Editing a minibinder against a phosphoglycerate mutase-like protein

The target was a phosphoglycerate mutase-like protein from leotiomyceta.

Target sequence: MAGRIHVIRHAEAIHNITKDFTLHDPGLTPLGKSQASALPQTFPHAHKIGLIISSPLRRTIQTTLLAFSHVLDKSYYPDSQGGIPNGAKLVLDPKLQERSAEPCDTGSTREILGKEFPGLEFGVLDEGWIEKARFYAVDDGSVEERARRVRGELKGYVEELRRREGGRERRDVVVVTHGVFMRFLVGDQGFDLPKAEWKSFYVEEGNGGSILVPVGGGD

Starting binder sequence: MSVKERILEAGRIWLKKNKIKNAEEVIEGTEETLDEVSEEDLDQLAKDTEGFSPASTFYSFLSFVIMKGYDVPEPLIEIYELFQRLGEDDPH

Computed backbone of the complex, before any changes:
Amino acid sequence: MAGRIHVIRHAEAIHNITKDFTLHDPGLTPLGKSQASALPQTFPHAHKIGLIISSPLRRTIQTTLLAFSHVLDKSYYPDSQGGIPNGAKLVLDPKLQERSAEPCDTGSTREILGKEFPGLEFGVLDEGWIEKARFYAVDDGSVEERARRVRGELKGYVEELRRREGGRERRDVVVVTHGVFMRFLVGDQGFDLPKAEWKSFYVEEGNGGSILVPVGGGD
Amino acid sequence: MSVKERILEAGRIWLKKNKIKNAEEVIEGTEETLDEVSEEDLDQLAKDTEGFSPASTFYSFLSFVIMKGYDVPEPLIEIYELFQRLGEDDPH
């Protein structure tokens, strides 16, 4: 059976409520931390997760760790902090970052992230993503290209997880990302997902490449 | 300025900007709630709100004390819910 893509919007961050967009890379509010920590009680697919791919903005990393640290393989997150044997892979992918160039949507350096999240490795992050330029520019075309590449990579991840032998049940992919970017990712500019909520998709081939198709058909 | 003083000042600024009719009642409730907050939690609030605007400081305080389970007067609950309604449509 083909694995699913679960697209999750990060939990409440301070700029969402107060609209103080000048705060650089803000983290979750206390309510946001509570929302993220409660997600395992309402998200029925945690045992199926083989890969989590997250934006490297602080609020999305915080959402990921609060919701899924006990799902992550110990090679990606230390068992002293919740990682498990035979758990999910973790990928930090700047292609998932929010669209705007406001300070609130601008990332932090590897050094800052490493200090805040000592159980994770950030050495693979290219710091060019922070400047919101070139591939990471904020215009619709650039953001659509990021989304197109993510959809193609999601197809690859799902196929890789499906081919694993030995009765491994972890075939699903979680994507932790942001409200505007997810509209491009799912191909629906009217798409609106509450903070710390999720929507499931299959990845399929369409005319112009991979597309995300809602689970249940009636959405 | 202590974190208590910063939170109270932030509350006054925000309440005035938003023309809250019962602002005095909200500030009195804020003082009462702050008097119940442990020193450890006050230290965490100070760290968490460093550099925040008045709105961000005051909301962070409200969210913190409610989520931690402190006994919070009804006027503060109403302000907390108002903040959430005002932020409801933000996509960031």

All structures and binding effects described here were predicted by computation, and none was measured.

The first mutant carried Leu86Ile in helix 5 of the binder, where the leucine's backbone formed a hydrogen bond with target Lys19. Modelling suggested that the edit severely hindered recognition of the target. Isoleucine packed against Lys19 without the hydrogen bond, and binder His92 stopped packing on target Asp105. Branching close to the backbone may have strained the end of the helix. The starting design remained the template.

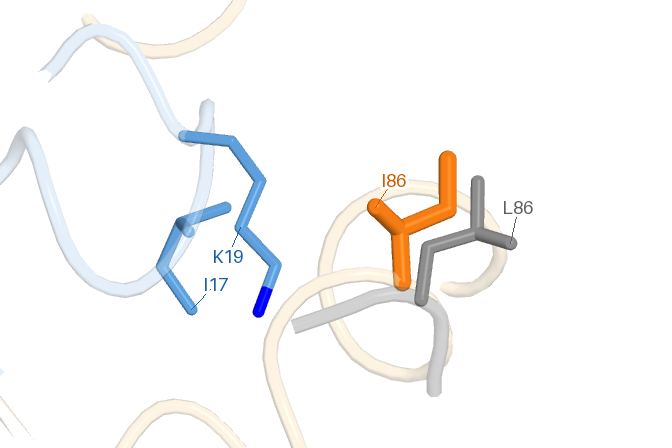
Leu86Ile near target Ile17 and Lys19, with the old side chain in gray, the new one in orange and target residues in blue. Only one of the repeated predictions is pictured each time, with dashes for its possible hydrogen bonds; some don't hold up in repeat predictions, and the text doesn't count them.

Asp90Glu changed the binder's C-terminal loop. The aspartate lay against target Asn16 and Phe21, hydrogen-bonding to Asn16 and, through its backbone, to Arg9. Predicted binding was better than that of the template. Glutamate kept these contacts and also reached target Lys19, so its extra length probably brought the negative charge into a more favorable setting. This mutant became the template.

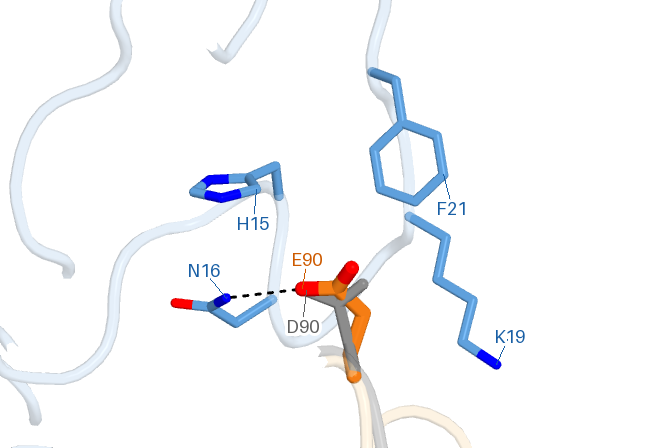
Asp90Glu with target His15, Asn16, Lys19 and Phe21.

Tyr59Arg replaced a tyrosine in binder helix 4 that hydrogen-bonded to target Glu12 and packed against Glu12, Ile14, Ile17 and Thr29. With this edit, computed binding fell steeply, and the template was kept. The mutant could not be placed reliably on the target, so its contacts were unknown. Arginine could in principle pair with Glu12, but a flexible, charged chain was presumably a poor substitute for a ring between the isoleucines.

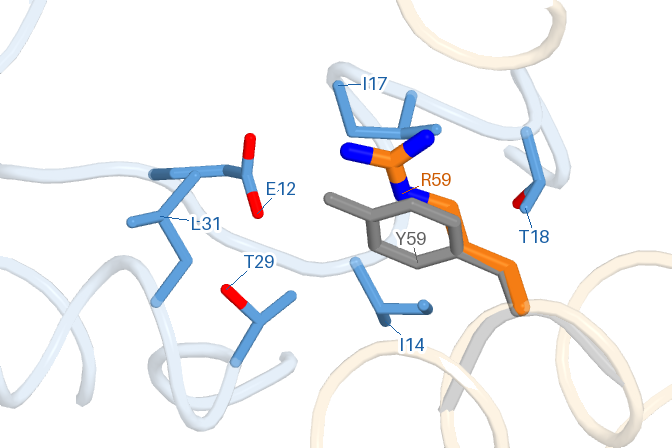
Tyr59Arg, laid onto the template's pose, with target Glu12, Ile14, Ile17, Thr18, Thr29 and Leu31.

The next mutant combined Tyr80Phe and Gln84Arg in helix 5. Both old residues grazed target Leu31, and the glutamine also brushed Glu12 and Ile17. The predicted result was improved binding, and both edits entered the template. Phe80 remained at the fringe of Leu31, while Arg84 packed on it and formed a salt bridge with Glu12. Binder Ser53 lost its hydrogen bond to target Asp20. The charge pair offered a plausible explanation, although neither edit was tested alone.

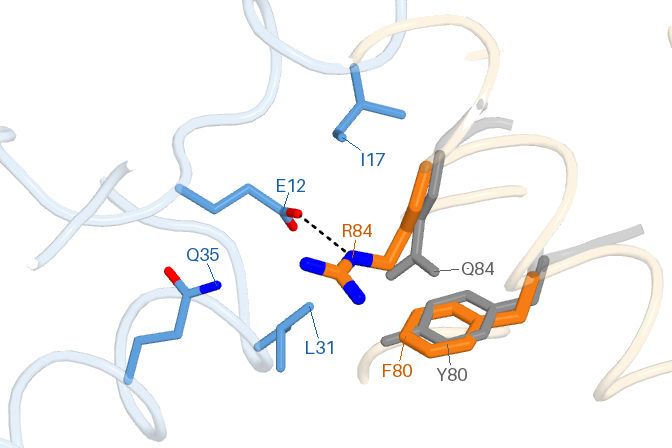
Gln84Arg and Tyr80Phe with target Glu12, Ile17, Leu31 and Gln35.

Phe83Trp enlarged a helix 5 ring that rested on target Ile17. In the model, the edit appeared unfavorable to binding, and it was dropped. Tryptophan still rested on Ile17, but binder Glu90 lost its hydrogen bond to target Asn16. The extra bulk found no new partner and may have displaced the nearby loop.

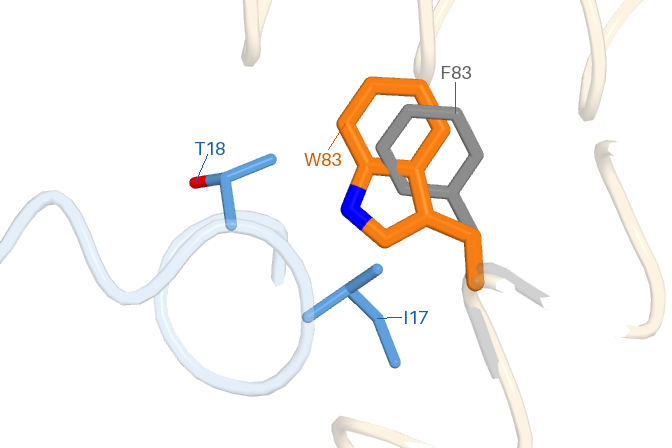
Phe83Trp with target Ile17 and Thr18.

Ala55Thr altered a helix 4 residue that packed against target Thr18. The calculations suggested that it hindered recognition, so alanine stayed. Threonine also touched Thr18, and binder Ser53 regained its bond to target Asp20. However, binder Tyr59 lost contact with target Ile14, and binder Pro91 lost its backbone hydrogen bond to target Gly179. The branched side chain may have shifted the binder on the surface.

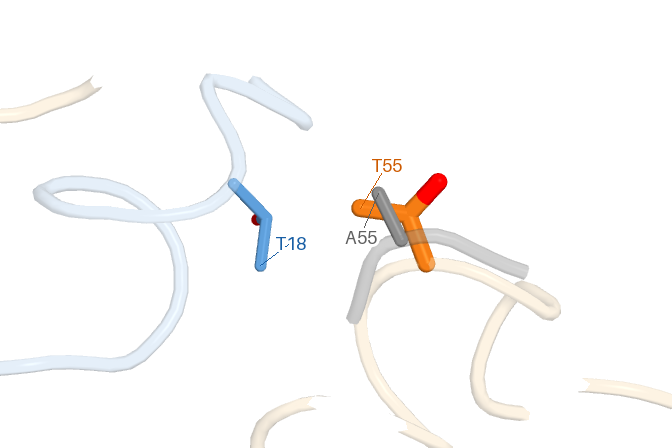
Ala55Thr with target Thr18.

Phe52Val and Glu90Lys were then made together in the binder's loops. The phenylalanine had packed on target Ile14 and Leu23, while the glutamate had contacted Arg9, Asn16, Lys19 and Phe21. Predicted binding was far worse than that of the template, and neither edit was retained. Valine reached only Leu23, and lysine lost the glutamate's hydrogen bonds and merely grazed Lys19. Repulsion near target Arg9 and Lys19 and reduced hydrophobic contact could both have contributed.

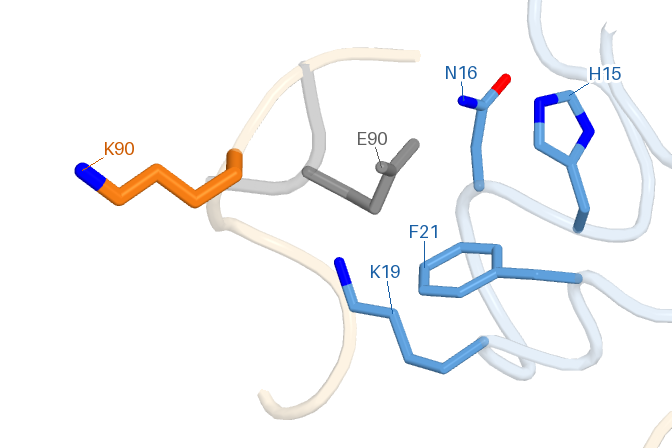
Glu90Lys with target His15, Asn16, Lys19 and Phe21.

Another mutant paired Phe80Ser with Leu86Arg. In the template, these helix 5 residues only lightly touched target Leu31 and Lys19, respectively. With both edits applied, computed binding went down, and the pair was discarded. Ser80 made no lasting contact, the backbone of Arg86 hydrogen-bonded to Lys19, and binder Arg84 lost its salt bridge to target Glu12. Removing the ring or placing a positive charge near Lys19 might have been responsible.

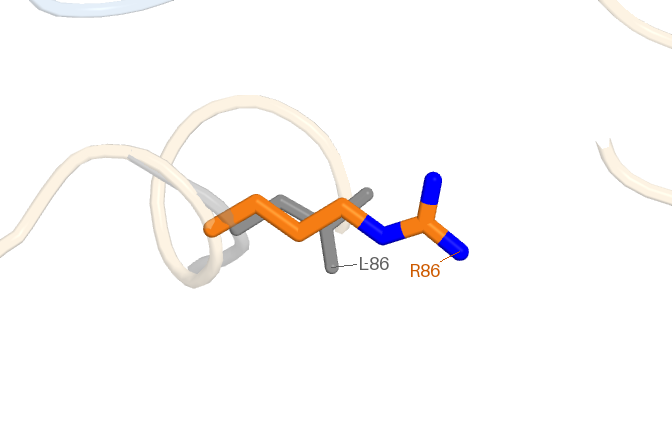
Leu86Arg, with no target residue close enough to be drawn.

Ser60Trp changed a helix 4 residue that was just within reach of target Ile14 and Pro30. The prediction was improved binding, and the mutant became the template. Tryptophan packed against target Ile14, Leu28, Thr29 and Pro30 while the other contacts were preserved. Its broad ring probably covered a largely nonpolar patch that serine had left open.

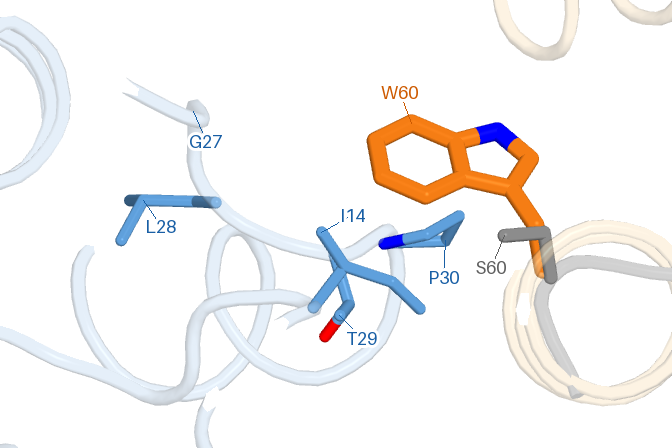
Ser60Trp with target Ile14, Gly27, Leu28, Thr29 and Pro30.

Tyr59Ser removed the binder ring that lay among target Ile14, Ile17 and Thr29 and presented a hydroxyl to Glu12. The edit appeared strongly unfavorable to modelled binding and was rejected. Serine made only glancing contact with Ile14, Ile17 and Thr18, and a new salt bridge between binder Asp89 and target Lys19 did not compensate. Although serine also has a hydroxyl, it was evidently too short to reach Glu12 or fill the space.

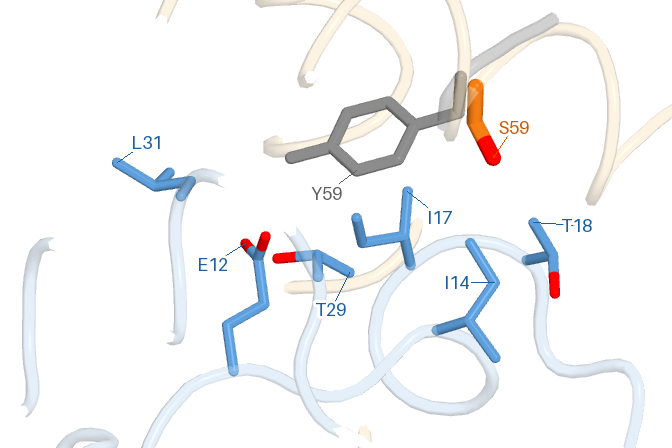
Tyr59Ser with target Glu12, Ile14, Ile17, Thr18, Thr29 and Leu31.

Phe83Asn put a small polar residue in place of the binder ring resting on target Ile17. The model suggested little effect on recognition, and the template was unchanged. Asparagine scarcely touched Ile17, which implied that this contact contributed little. Taken with the tryptophan mutant, the position seemed to tolerate losing bulk better than gaining it.

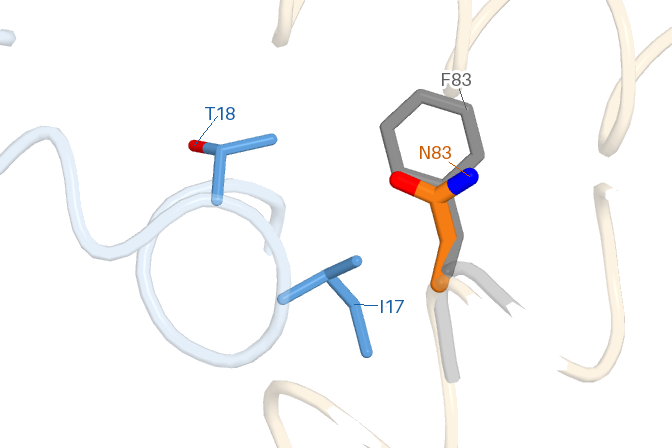
Phe83Asn with target Ile17 and Thr18.

His92Met changed the binder's terminal residue, which packed on target His15 and Asp105 and hydrogen-bonded to Asp105 and, through its backbone, to His10. Predicted binding was on par with that of the template, so histidine stayed. Methionine lost the Asp105 hydrogen bond but packed on target Phe21, Glu98 and Asp105, and its backbone bonded to target His10, His15 and Arg59. Binder Asp89 also paired with target Lys19. The gains and losses may have balanced.

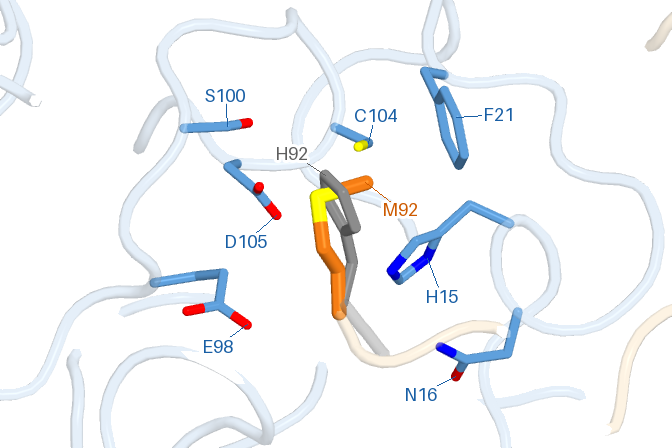
His92Met with target His15, Asn16, Phe21, Glu98, Ser100, Cys104 and Asp105.

Arg84Gln and Glu88Lys were introduced together. The binder's arginine had paired with target Glu12 and packed on Leu31, while the loop glutamate had brushed target Lys195. Computed binding stayed about flat, and neither edit was adopted. Gln84 only grazed Glu12, Ile17 and Leu31, and Lys88 had no persistent partner. Unless the edits offset each other, the salt bridge was dispensable in this template, which cautioned against crediting it with the earlier gain.

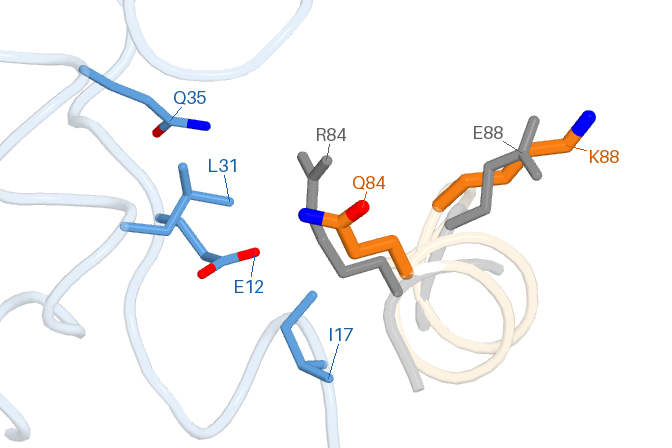
Arg84Gln and Glu88Lys with target Glu12, Ile17, Leu31 and Gln35.

Gly51Ser added a side chain to a binder loop at the edge of target Leu23. Predicted binding was essentially unaffected, and glycine was kept. Serine stayed equally peripheral, although binder Phe52 now packed on target Ile14. The position probably lay too far out for a small side chain to matter.

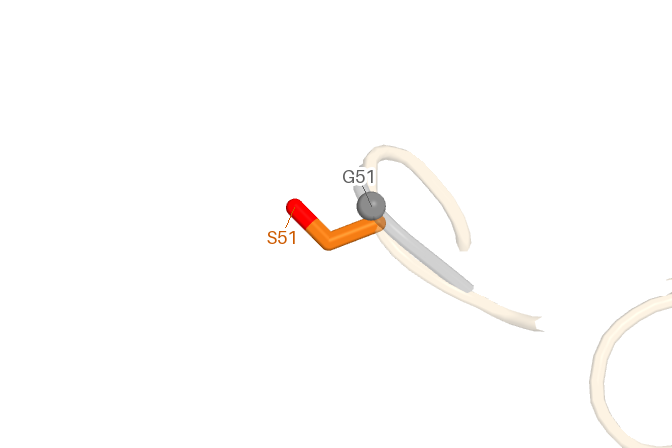
Gly51Ser, with no target residue close enough to be drawn.

Tyr59Leu substituted an aliphatic side chain for the binder tyrosine that contacted target Glu12, Ile14, Ile17 and Thr29. In the model, the edit appeared highly unfavorable to binding, and tyrosine was retained. Leucine packed on Ile17 and Thr18 but lost the other partners, while binder Ser56 lost its packing on target Ile14 and its hydrogen bond to Thr18. Hydrophobicity alone was apparently insufficient, since leucine, like arginine and serine, lacked tyrosine's combination of a flat ring and a distant hydroxyl.

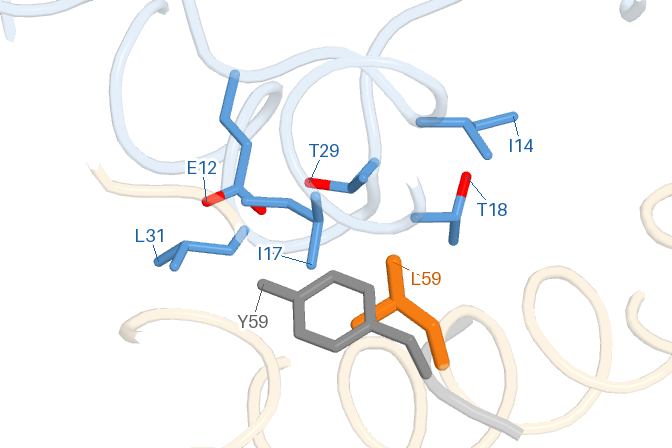
Tyr59Leu with target Glu12, Ile14, Ile17, Thr18, Thr29 and Leu31.

The best design carried Ser60Trp, Tyr80Phe, Gln84Arg and Asp90Glu. It was predicted to bind far better than the starting design, and its interface was modelled with confidence.

Final binder sequence: MSVKERILEAGRIWLKKNKIKNAEEVIEGTEETLDEVSEEDLDQLAKDTEGFSPASTFYWFLSFVIMKGYDVPEPLIEIFELFRRLGEDEPH

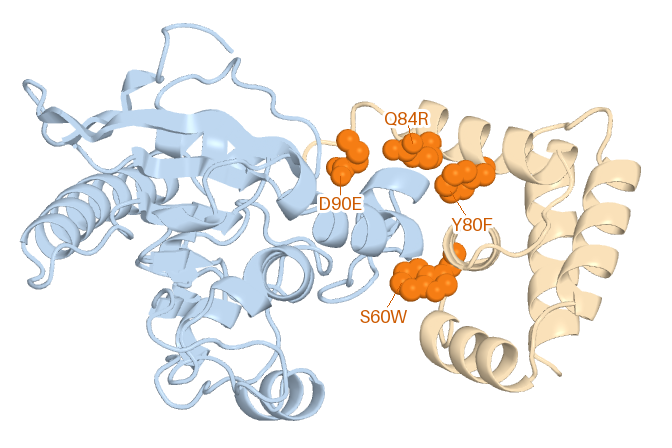
The final complex, with the target in pale blue, the binder in pale orange and side chains that differ from the start as orange spheres.

The predictions favored a binder whose helix 4 presented Tyr59 to target Glu12, Ile14 and Ile17, and Trp60 to the patch formed by Ile14, Leu28, Thr29 and Pro30, with a small alanine at position 55 against target Thr18. In the tail, they favored glutamate at position 90, beside target Arg9, Asn16 and Lys19. Phe80 and Arg84 were favored as a pair near target Leu31 and Glu12, whereas binder positions 51, 83 and 92 tolerated serine, asparagine and methionine, respectively. The predictions argued against replacing Tyr59, against threonine at 55, tryptophan at 83 or isoleucine at 86, and against shrinking Phe52 or Phe80 while adding a positive charge near target Lys19.